The target is a bacterial acylphosphatase, a small enzyme that hydrolyzes acyl phosphates. The site spans its N-terminus, parts of two helices, and the neighboring strands and loops.

Target sequence: MSLVRAHFLVKGFVQGVGFRYFVLRQAAALQLNGWVRNRYNGSVEGVVEGPEAEVKEFLDRCRRGPAWAEVKEVKVQYEEPRGETTFRIRSSV

The binder is a nanobody, which starts as: QVQLQESGGGLVQPGGSLRLSCAASGFISSSSIMSWVRQAPGEGREWVSSILLRNGETYYADSVKGRFTIARDNVKNTLYLLMDSLKSDDTAVYYCARFDRAARELSWGQGTQVTVSS

A model of the two together, with the target as the first chain:
Amino acid sequence: MSLVRAHFLVKGFVQGVGFRYFVLRQAAALQLNGWVRNRYNGSVEGVVEGPEAEVKEFLDRCRRGPAWAEVKEVKVQYEEPRGETTFRIRSSV
Amino acid sequence: QVQLQESGGGLVQPGGSLRLSCAASGFISSSSIMSWVRQAPGEGREWVSSILLRNGETYYADSVKGRFTIARDNVKNTLYLLMDSLKSDDTAVYYCARFDRAARELSWGQGTQVTVSS
């Protein structure tokens, strides 16, 4: 098992439905680091770092989403870890 | 570096129970998370459960919630996974893992086989 970093992009009806707070809760539950933000094109974007199995579970939870969201797609790109030490919501772009 | 050794796996019938143990050697800081992760034949690794050493909070994958219990004995420096109501889908090698979030250090053991078959 290894430490991994995933950049993820969530498309669908995913803004204004508590998605970023849902992500924050999942990261806390799995003790993962990174960040999440809204993009002005309507998607939700972030990075998540931690042990591979927990990162996979986090991404699966994002694919299901919270009850009020309709997740159409989660695009994932793995990257070299950058040493994230917290998980936070960042400003929209 | 922390060394981890799993034990307690075996063959069990559906509906049965097992207790897995993970003995740790070396210092495990309160900033550590201890986890069980499993790998079924031909599949990727699947997170099962975690316990946060800072506050004792526990977390479970949906597939095991209500059937499995993670616990830690701080005196013996041992992590447990109590598995009840076992199903064939639970057949896997079970790994104990420790992640120190502050130090960004990950350790795991060699695994113990759990086989659930009729």

Residues are numbered sequentially along each chain, without an antibody numbering scheme. All structures and outcomes here are computed, with nothing measured in a lab.

The site mixes nonpolar target residues (Met1, Leu3, Leu30, Pro51, Ala53) with polar Gln31 and Asn33 and several glutamates. All three of the nanobody's binding loops, CDR1 to CDR3, meet this surface, as does its framework. Each mutant is made from the best design so far and compared with it.

What happens when the binder's leucine 106 is changed to threonine? The mutant ranks far worse than the starting design. Leu106, in CDR3, rests against the target's Met1, Ser2, Leu3 and Pro51, whereas the mutant cannot be placed reliably. Threonine is shorter and more polar, so it probably covers this mostly nonpolar patch poorly.

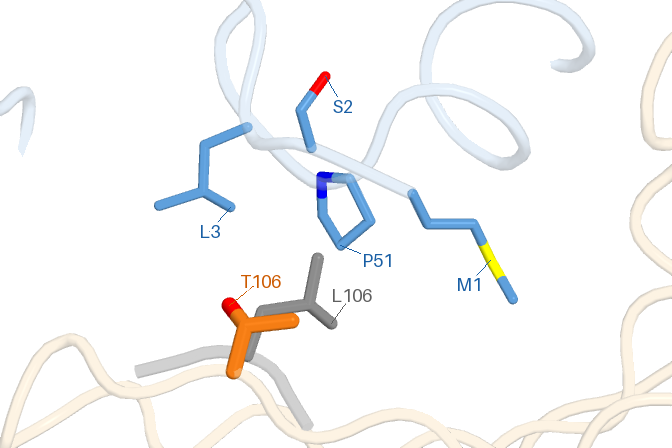
Leucine 106 to threonine, overlaid on the earlier pose, with the old side chain gray, the new one orange, and target Met1, Ser2, Leu3 and Pro51 blue. Each close-up shows one of several predicted models, with close polar atoms joined by dashes; the text counts only contacts that most of the models share.

How does leucine 106 to glutamate fare? It is predicted to diminish binding sharply, and no dependable complex emerges. Glutamate has more reach than threonine, but taking leucine's place against the target's Leu3 and Pro51 would likely mean stripping water from a charged group, which is costly.

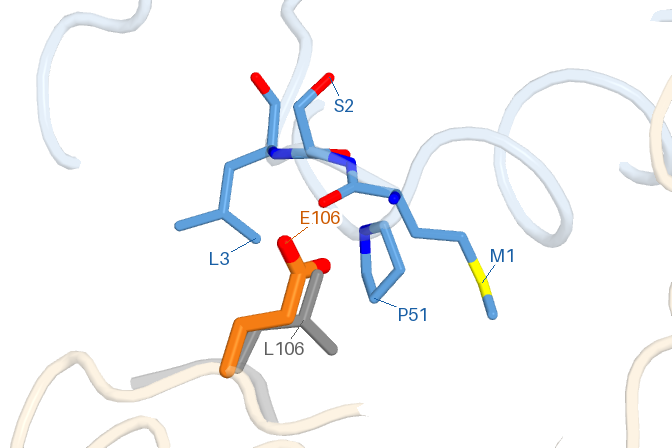
Leucine 106 to glutamate on the earlier pose, beside target Met1, Ser2, Leu3 and Pro51.

What about arginine 104 to histidine together with leucine 106 to isoleucine? The calculation strongly disfavors this CDR3 pair. Arg104 forms a salt bridge with the target's Glu49 and lies against its Gly83, while the mutant's contacts are uncertain. Shorter, mostly neutral histidine may lose the bridge, and isoleucine, branching nearer the backbone, may fit leucine's patch badly. The two effects cannot be separated.

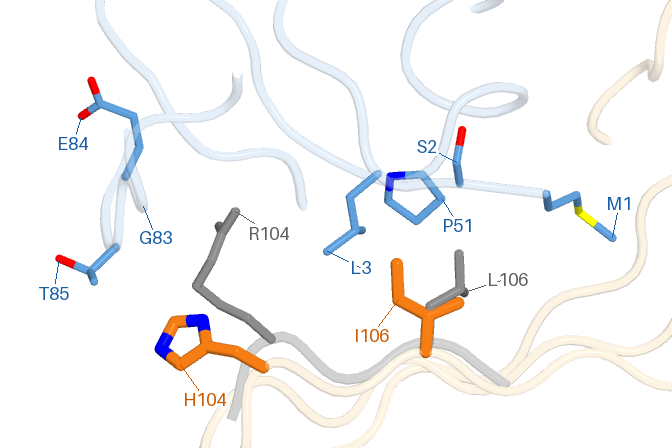
Arginine 104 to histidine and leucine 106 to isoleucine on the earlier pose, with target Met1, Leu3, Pro51 and Gly83.

In CDR2, what is the effect of tyrosine 59 to arginine? Predicted affinity decreases steeply. Tyr59 leans on Ala29 in a target helix, and with arginine the binder finds no convincing position. A flat ring plausibly covers that small nonpolar side chain better than a flexible, charged chain does.

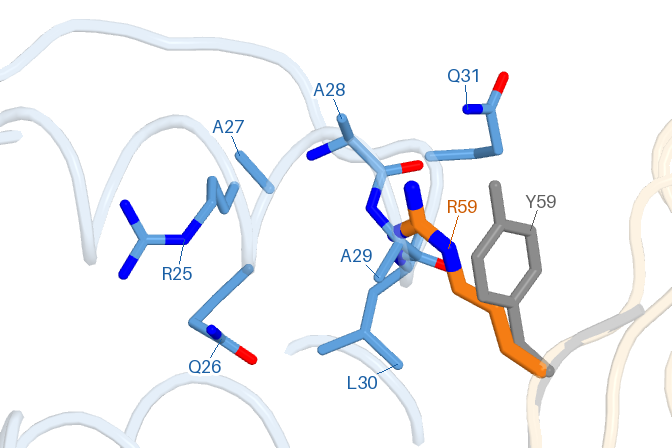
Tyrosine 59 to arginine on the earlier pose, along the target stretch from Arg25 to Gln31.

Where does phenylalanine 99 to tyrosine rank? It ranks better and becomes the best design so far. Both rings at this CDR3 position sit against the target's Leu3 and Pro51. Tyrosine preserves that fit and adds a hydroxyl that may suit the patch's polar surroundings, though no new contact appears to explain the gain.

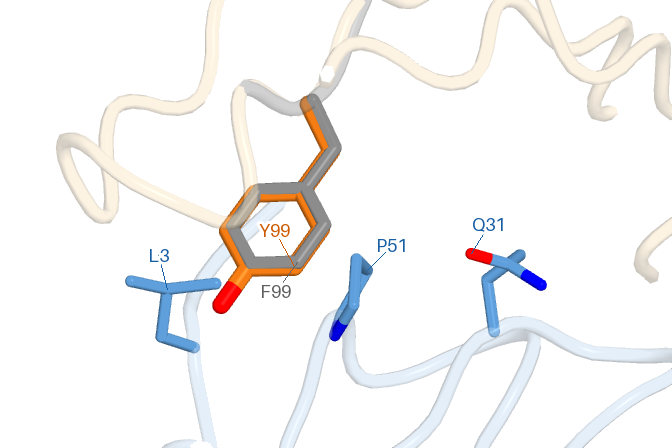
Phenylalanine 99 to tyrosine, with target Leu3, Gln31 and Pro51.

With Tyr99 carried forward, what comes of arginine 101 to glutamine plus leucine 106 to phenylalanine? This mutant ranks far worse. Arg101, in CDR3, hydrogen-bonds to the target's Gln31 and Asn33 and also lies along Gln31. The new contacts cannot be read with confidence, but glutamine may fall short of those partners, and phenylalanine may crowd the target's N-terminus. Either substitution could be responsible.

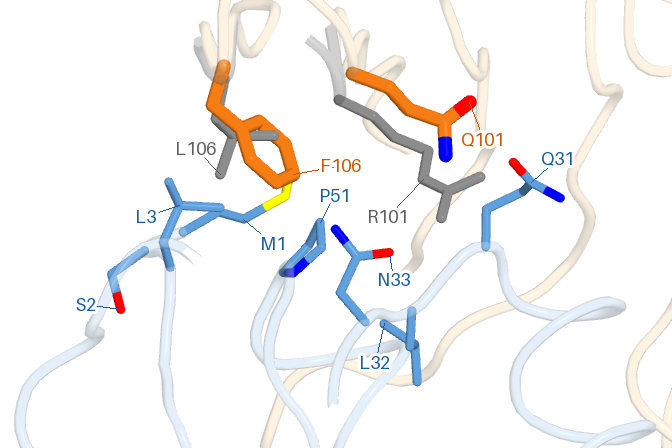
Arginine 101 to glutamine and leucine 106 to phenylalanine on the earlier pose, near target Met1, Leu3, Gln31, Asn33 and Pro51.

And arginine 101 to glutamine alone? It too is strongly disfavored by the calculation, leaving no trustworthy counterpart to arginine's bonds with target Gln31 and Asn33. Since glutamine can also hydrogen-bond, the missing ingredient may be length or positive charge. This substitution suffices for a large loss, so phenylalanine's own effect at position 106 stays unknown.

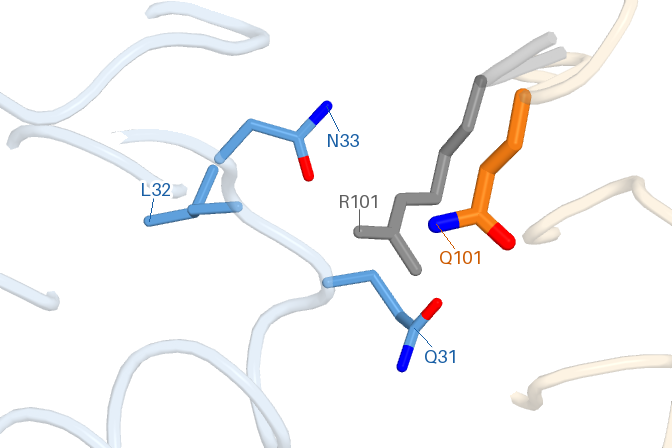
Arginine 101 to glutamine on the earlier pose, facing target Gln31, Leu32 and Asn33.

What does isoleucine 33 to valine do in CDR1? It is predicted to boost binding, and Val33 joins Tyr99 in the best design so far. Valine touches the target's Gln31 just as isoleucine does, with the same branching and one less carbon. It may fit more comfortably, but the contacts do not reveal why it is favored.

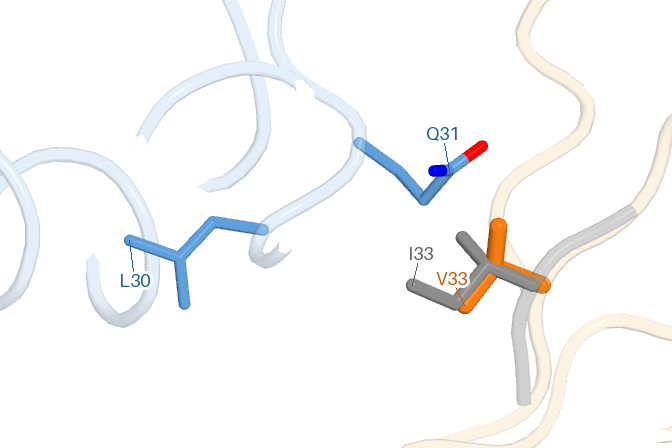
Isoleucine 33 to valine, next to target Leu30 and Gln31.

How does the design respond to serine 31 to aspartate? Predicted affinity decreases greatly. The binder's Ser31, in CDR1, has no consistent contact with the target, and the mutant's placement is unresolved, so contacts do not explain the loss. The added negative charge might disturb the loop or be repelled by the glutamate-rich site.

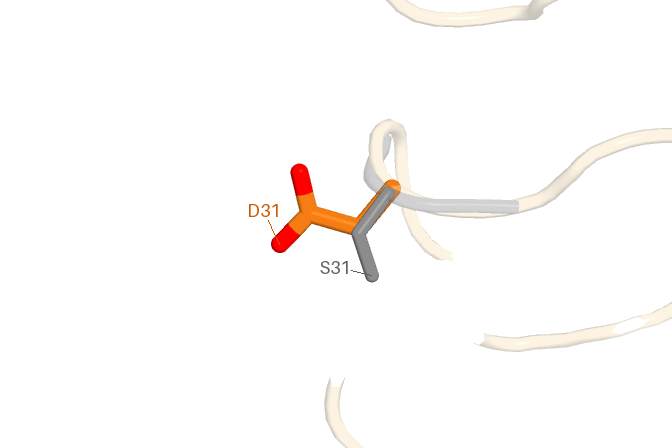
Serine 31 to aspartate on the earlier pose, with no target residue close enough to draw.

What follows from serine 50 to tyrosine? The mutant ranks far worse. Ser50, in CDR2, only grazes the target's Glu54, and the tyrosine version yields no credible complex. The binder's Ser35 and Trp47 already meet that glutamate, so there may be no room for a large ring.

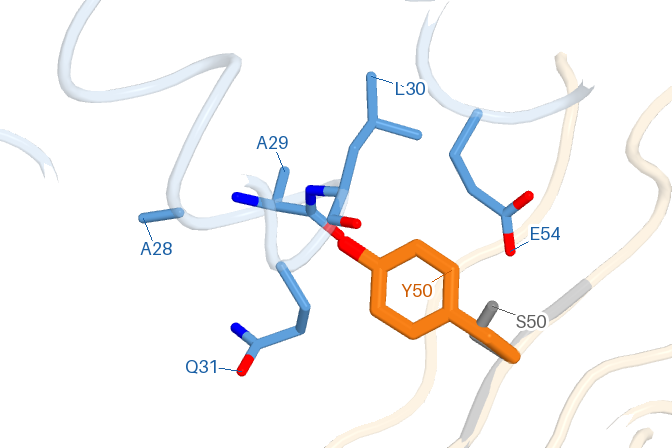
Serine 50 to tyrosine on the earlier pose, with target Ala28 through Gln31 and Glu54.

How is tyrosine 99 to phenylalanine judged with Val33 present? The calculation disfavors it heavily. Tyr99's contact with target Leu3 and Pro51 gives way to an uncertain arrangement, although phenylalanine reaches both in the starting design. This supports a role for the hydroxyl and suggests that valine's benefit may depend on Tyr99.

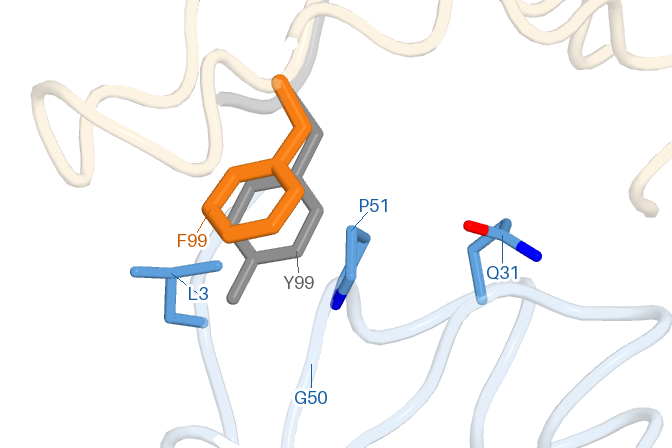
Tyrosine 99 to phenylalanine on the earlier pose, beside target Leu3, Gln31, Gly50 and Pro51.

What if tyrosine 59 to glutamate is combined with arginine 101 to lysine? Together they are predicted to diminish binding greatly. The old side chains meet target Ala29, Gln31 and Asn33, while the new ones cannot be located reliably. Glutamate removes a ring and brings negative charge toward an acidic site, and lysine keeps arginine's charge with less capacity for hydrogen bonding. Neither effect is isolated here.

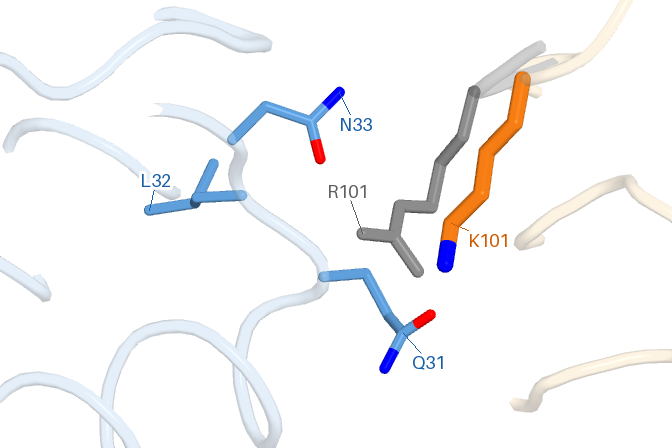
The arginine 101 to lysine substitution on the earlier pose, with target Gln31, Leu32 and Asn33.

How does leucine 106 to threonine fare alongside Val33 and Tyr99? Once again it ranks far worse. Leucine still covers target Met1, Ser2, Leu3 and Pro51, and threonine again leaves the complex ill defined. The retained substitutions apparently cannot make up for losing that nonpolar contact.

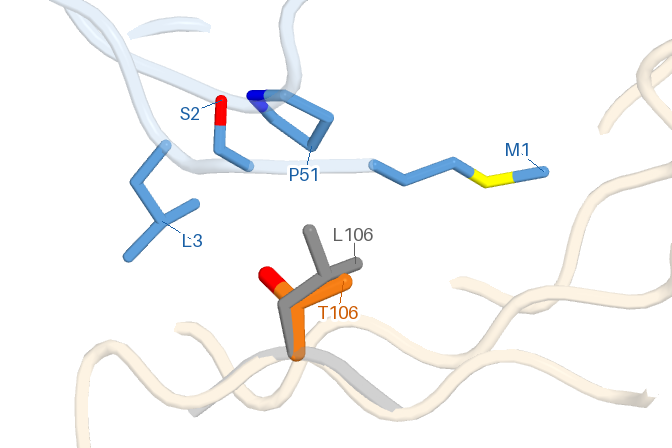
Leucine 106 to threonine overlaid on the earlier pose, among target Met1, Ser2, Leu3 and Pro51.

What results from serine 31 to aspartate with arginine 101 to lysine? Predicted affinity decreases sharply. Ser31 has no steady partner and Arg101 bonds to target Gln31 and Asn33, but where their replacements sit is unclear. Because aspartate alone already produces a large loss, this pair says little about lysine.

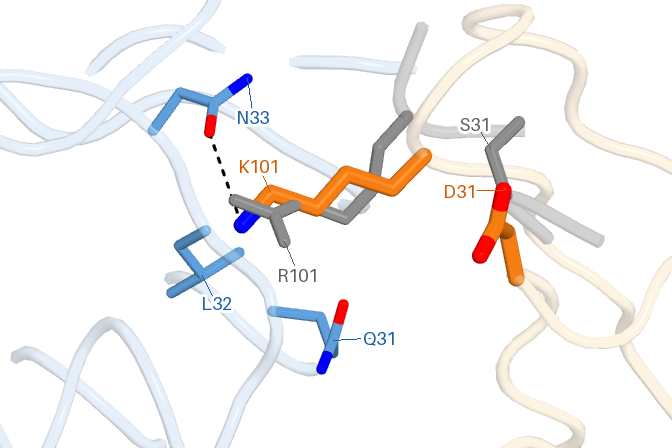
Serine 31 to aspartate and arginine 101 to lysine, with target Gln31, Leu32 and Asn33.

Where does arginine 101 to tyrosine leave the design? It ranks far worse, with no clear replacement for the hydrogen bonds to target Gln31 and Asn33. A rigid, neutral ring probably cannot present a donor to these residues as a flexible, positively charged chain can.

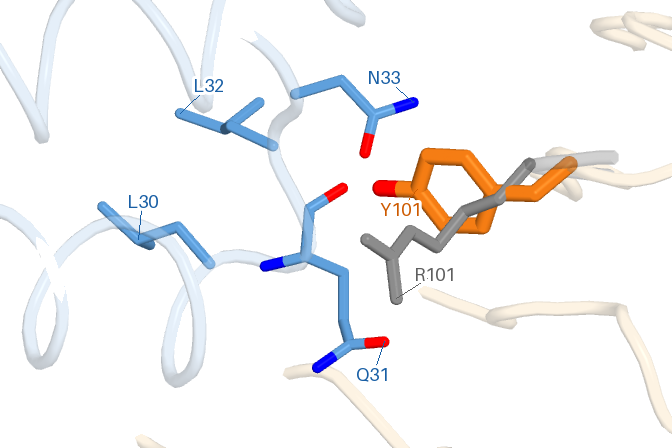
Arginine 101 to tyrosine on the earlier pose, near target Leu30 through Asn33.

What is the effect of leucine 52 to asparagine? The substitution is strongly disfavored by the calculation. Leu52, in CDR2, nestles against the target's Gln31, whereas the mutant has no well-defined position. Asparagine could in principle hydrogen-bond to glutamine, but leucine's larger nonpolar surface seems to matter more here.

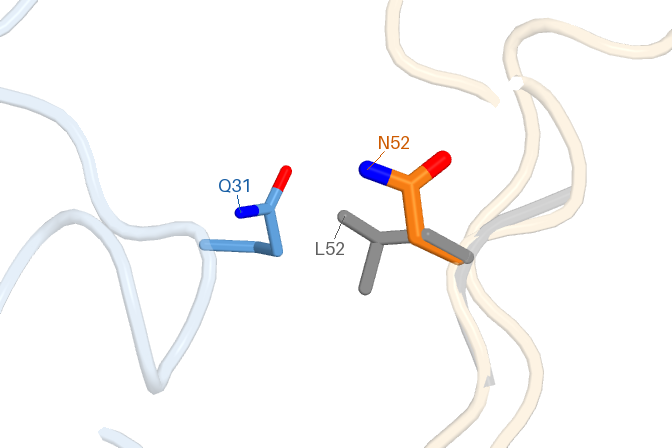
Leucine 52 to asparagine on the earlier pose, beside target Gln31.

How about tyrosine 99 to arginine? It is predicted to diminish binding severely. The ring's contact with target Leu3 and Pro51 has no reliable equivalent in the mutant. Although the wider site is acidic, these immediate partners are nonpolar and probably offer a charged group little.

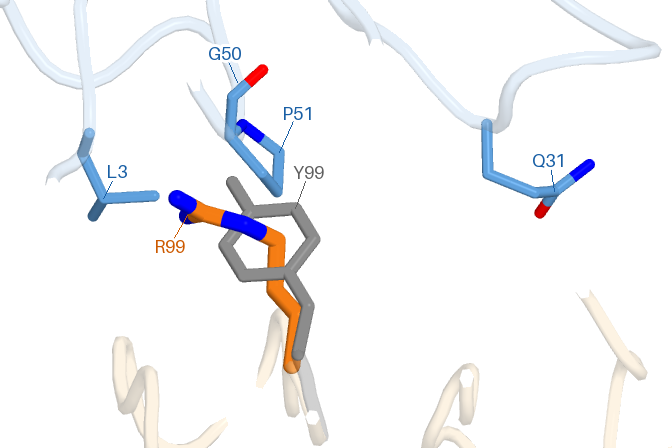
Tyrosine 99 to arginine on the earlier pose, with target Leu3, Gln31, Gly50 and Pro51.

What happens with leucine 53 to alanine plus arginine 101 to lysine? The mutant ranks better, and both substitutions are kept. Position 53, in CDR2, makes no lasting target contact as either residue. Lys101 hydrogen-bonds to the target's Gln31 and lies against it, but lacks arginine's bond to Asn33. These contacts do not clearly explain the gain, and neither substitution can be credited alone. Lysine is tolerated in this setting, which suggests that its acidic companions drive the losses in the earlier pairs.

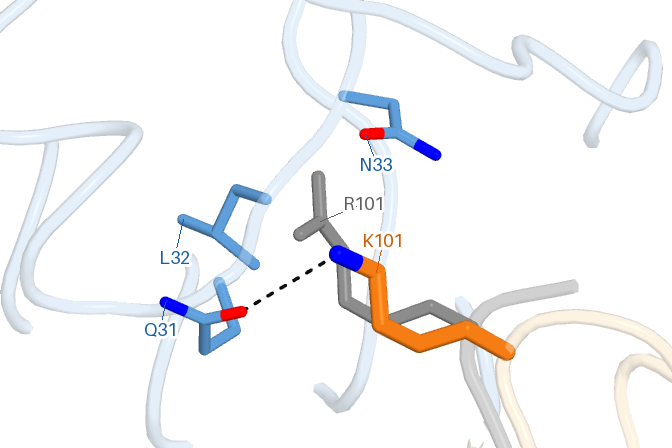
Arginine 101 to lysine, facing target Gln31, Leu32 and Asn33.

This mutant is the best design overall, combining isoleucine 33 to valine, leucine 53 to alanine, phenylalanine 99 to tyrosine and arginine 101 to lysine. It ranks far better than the start, though its interface is predicted with only moderate confidence.

Final sequence: QVQLQESGGGLVQPGGSLRLSCAASGFISSSSVMSWVRQAPGEGREWVSSILARNGETYYADSVKGRFTIARDNVKNTLYLLMDSLKSDDTAVYYCARYDKAARELSWGQGTQVTVSS

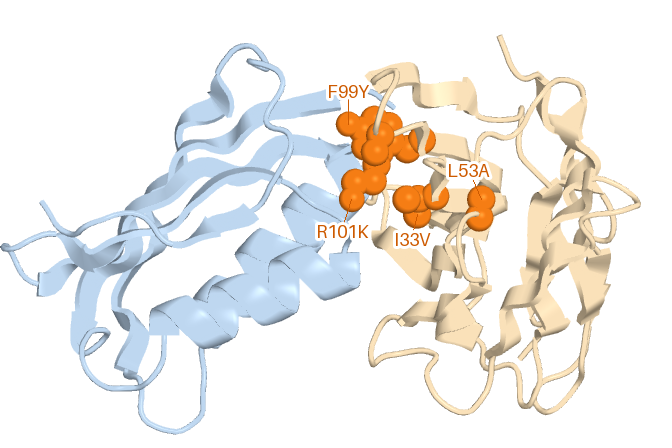
The whole final complex, with the target pale blue, the binder pale orange, and side chains that differ from the start as orange spheres.

Against this target, the predictions favor a binder that covers the nonpolar patch around Leu3 and Pro51 with leucine at position 106 and tyrosine at 99. Around the target's Gln31, they favor nonpolar Val33 and Leu52 with a long, positive hydrogen-bond donor at 101, either arginine or, better in combination with Ala53, lysine. They also favor keeping Tyr59 against target Ala29 and a small residue at binder position 50.

Other modelled contacts persist without being tested individually. The binder's Arg104 and Arg45 form salt bridges with target Glu49 and Glu52 respectively, and its Ser35 hydrogen-bonds to Glu54. Framework residues Val37, Arg45 and Trp108 surround target Met1, while Trp47 lies across target Leu30, Ala53, Glu54 and Glu57.

The predictions disfavor threonine or glutamate at binder position 106, arginine or a return to phenylalanine at 99, and neutral glutamine or tyrosine at 101. They also argue against asparagine at 52, charge at 59, a bulky ring at 50, and aspartate at 31, even though that position lacks steady target contact. At the interface itself, every favored substitution is conservative, adjusting a side chain while keeping its basic chemistry.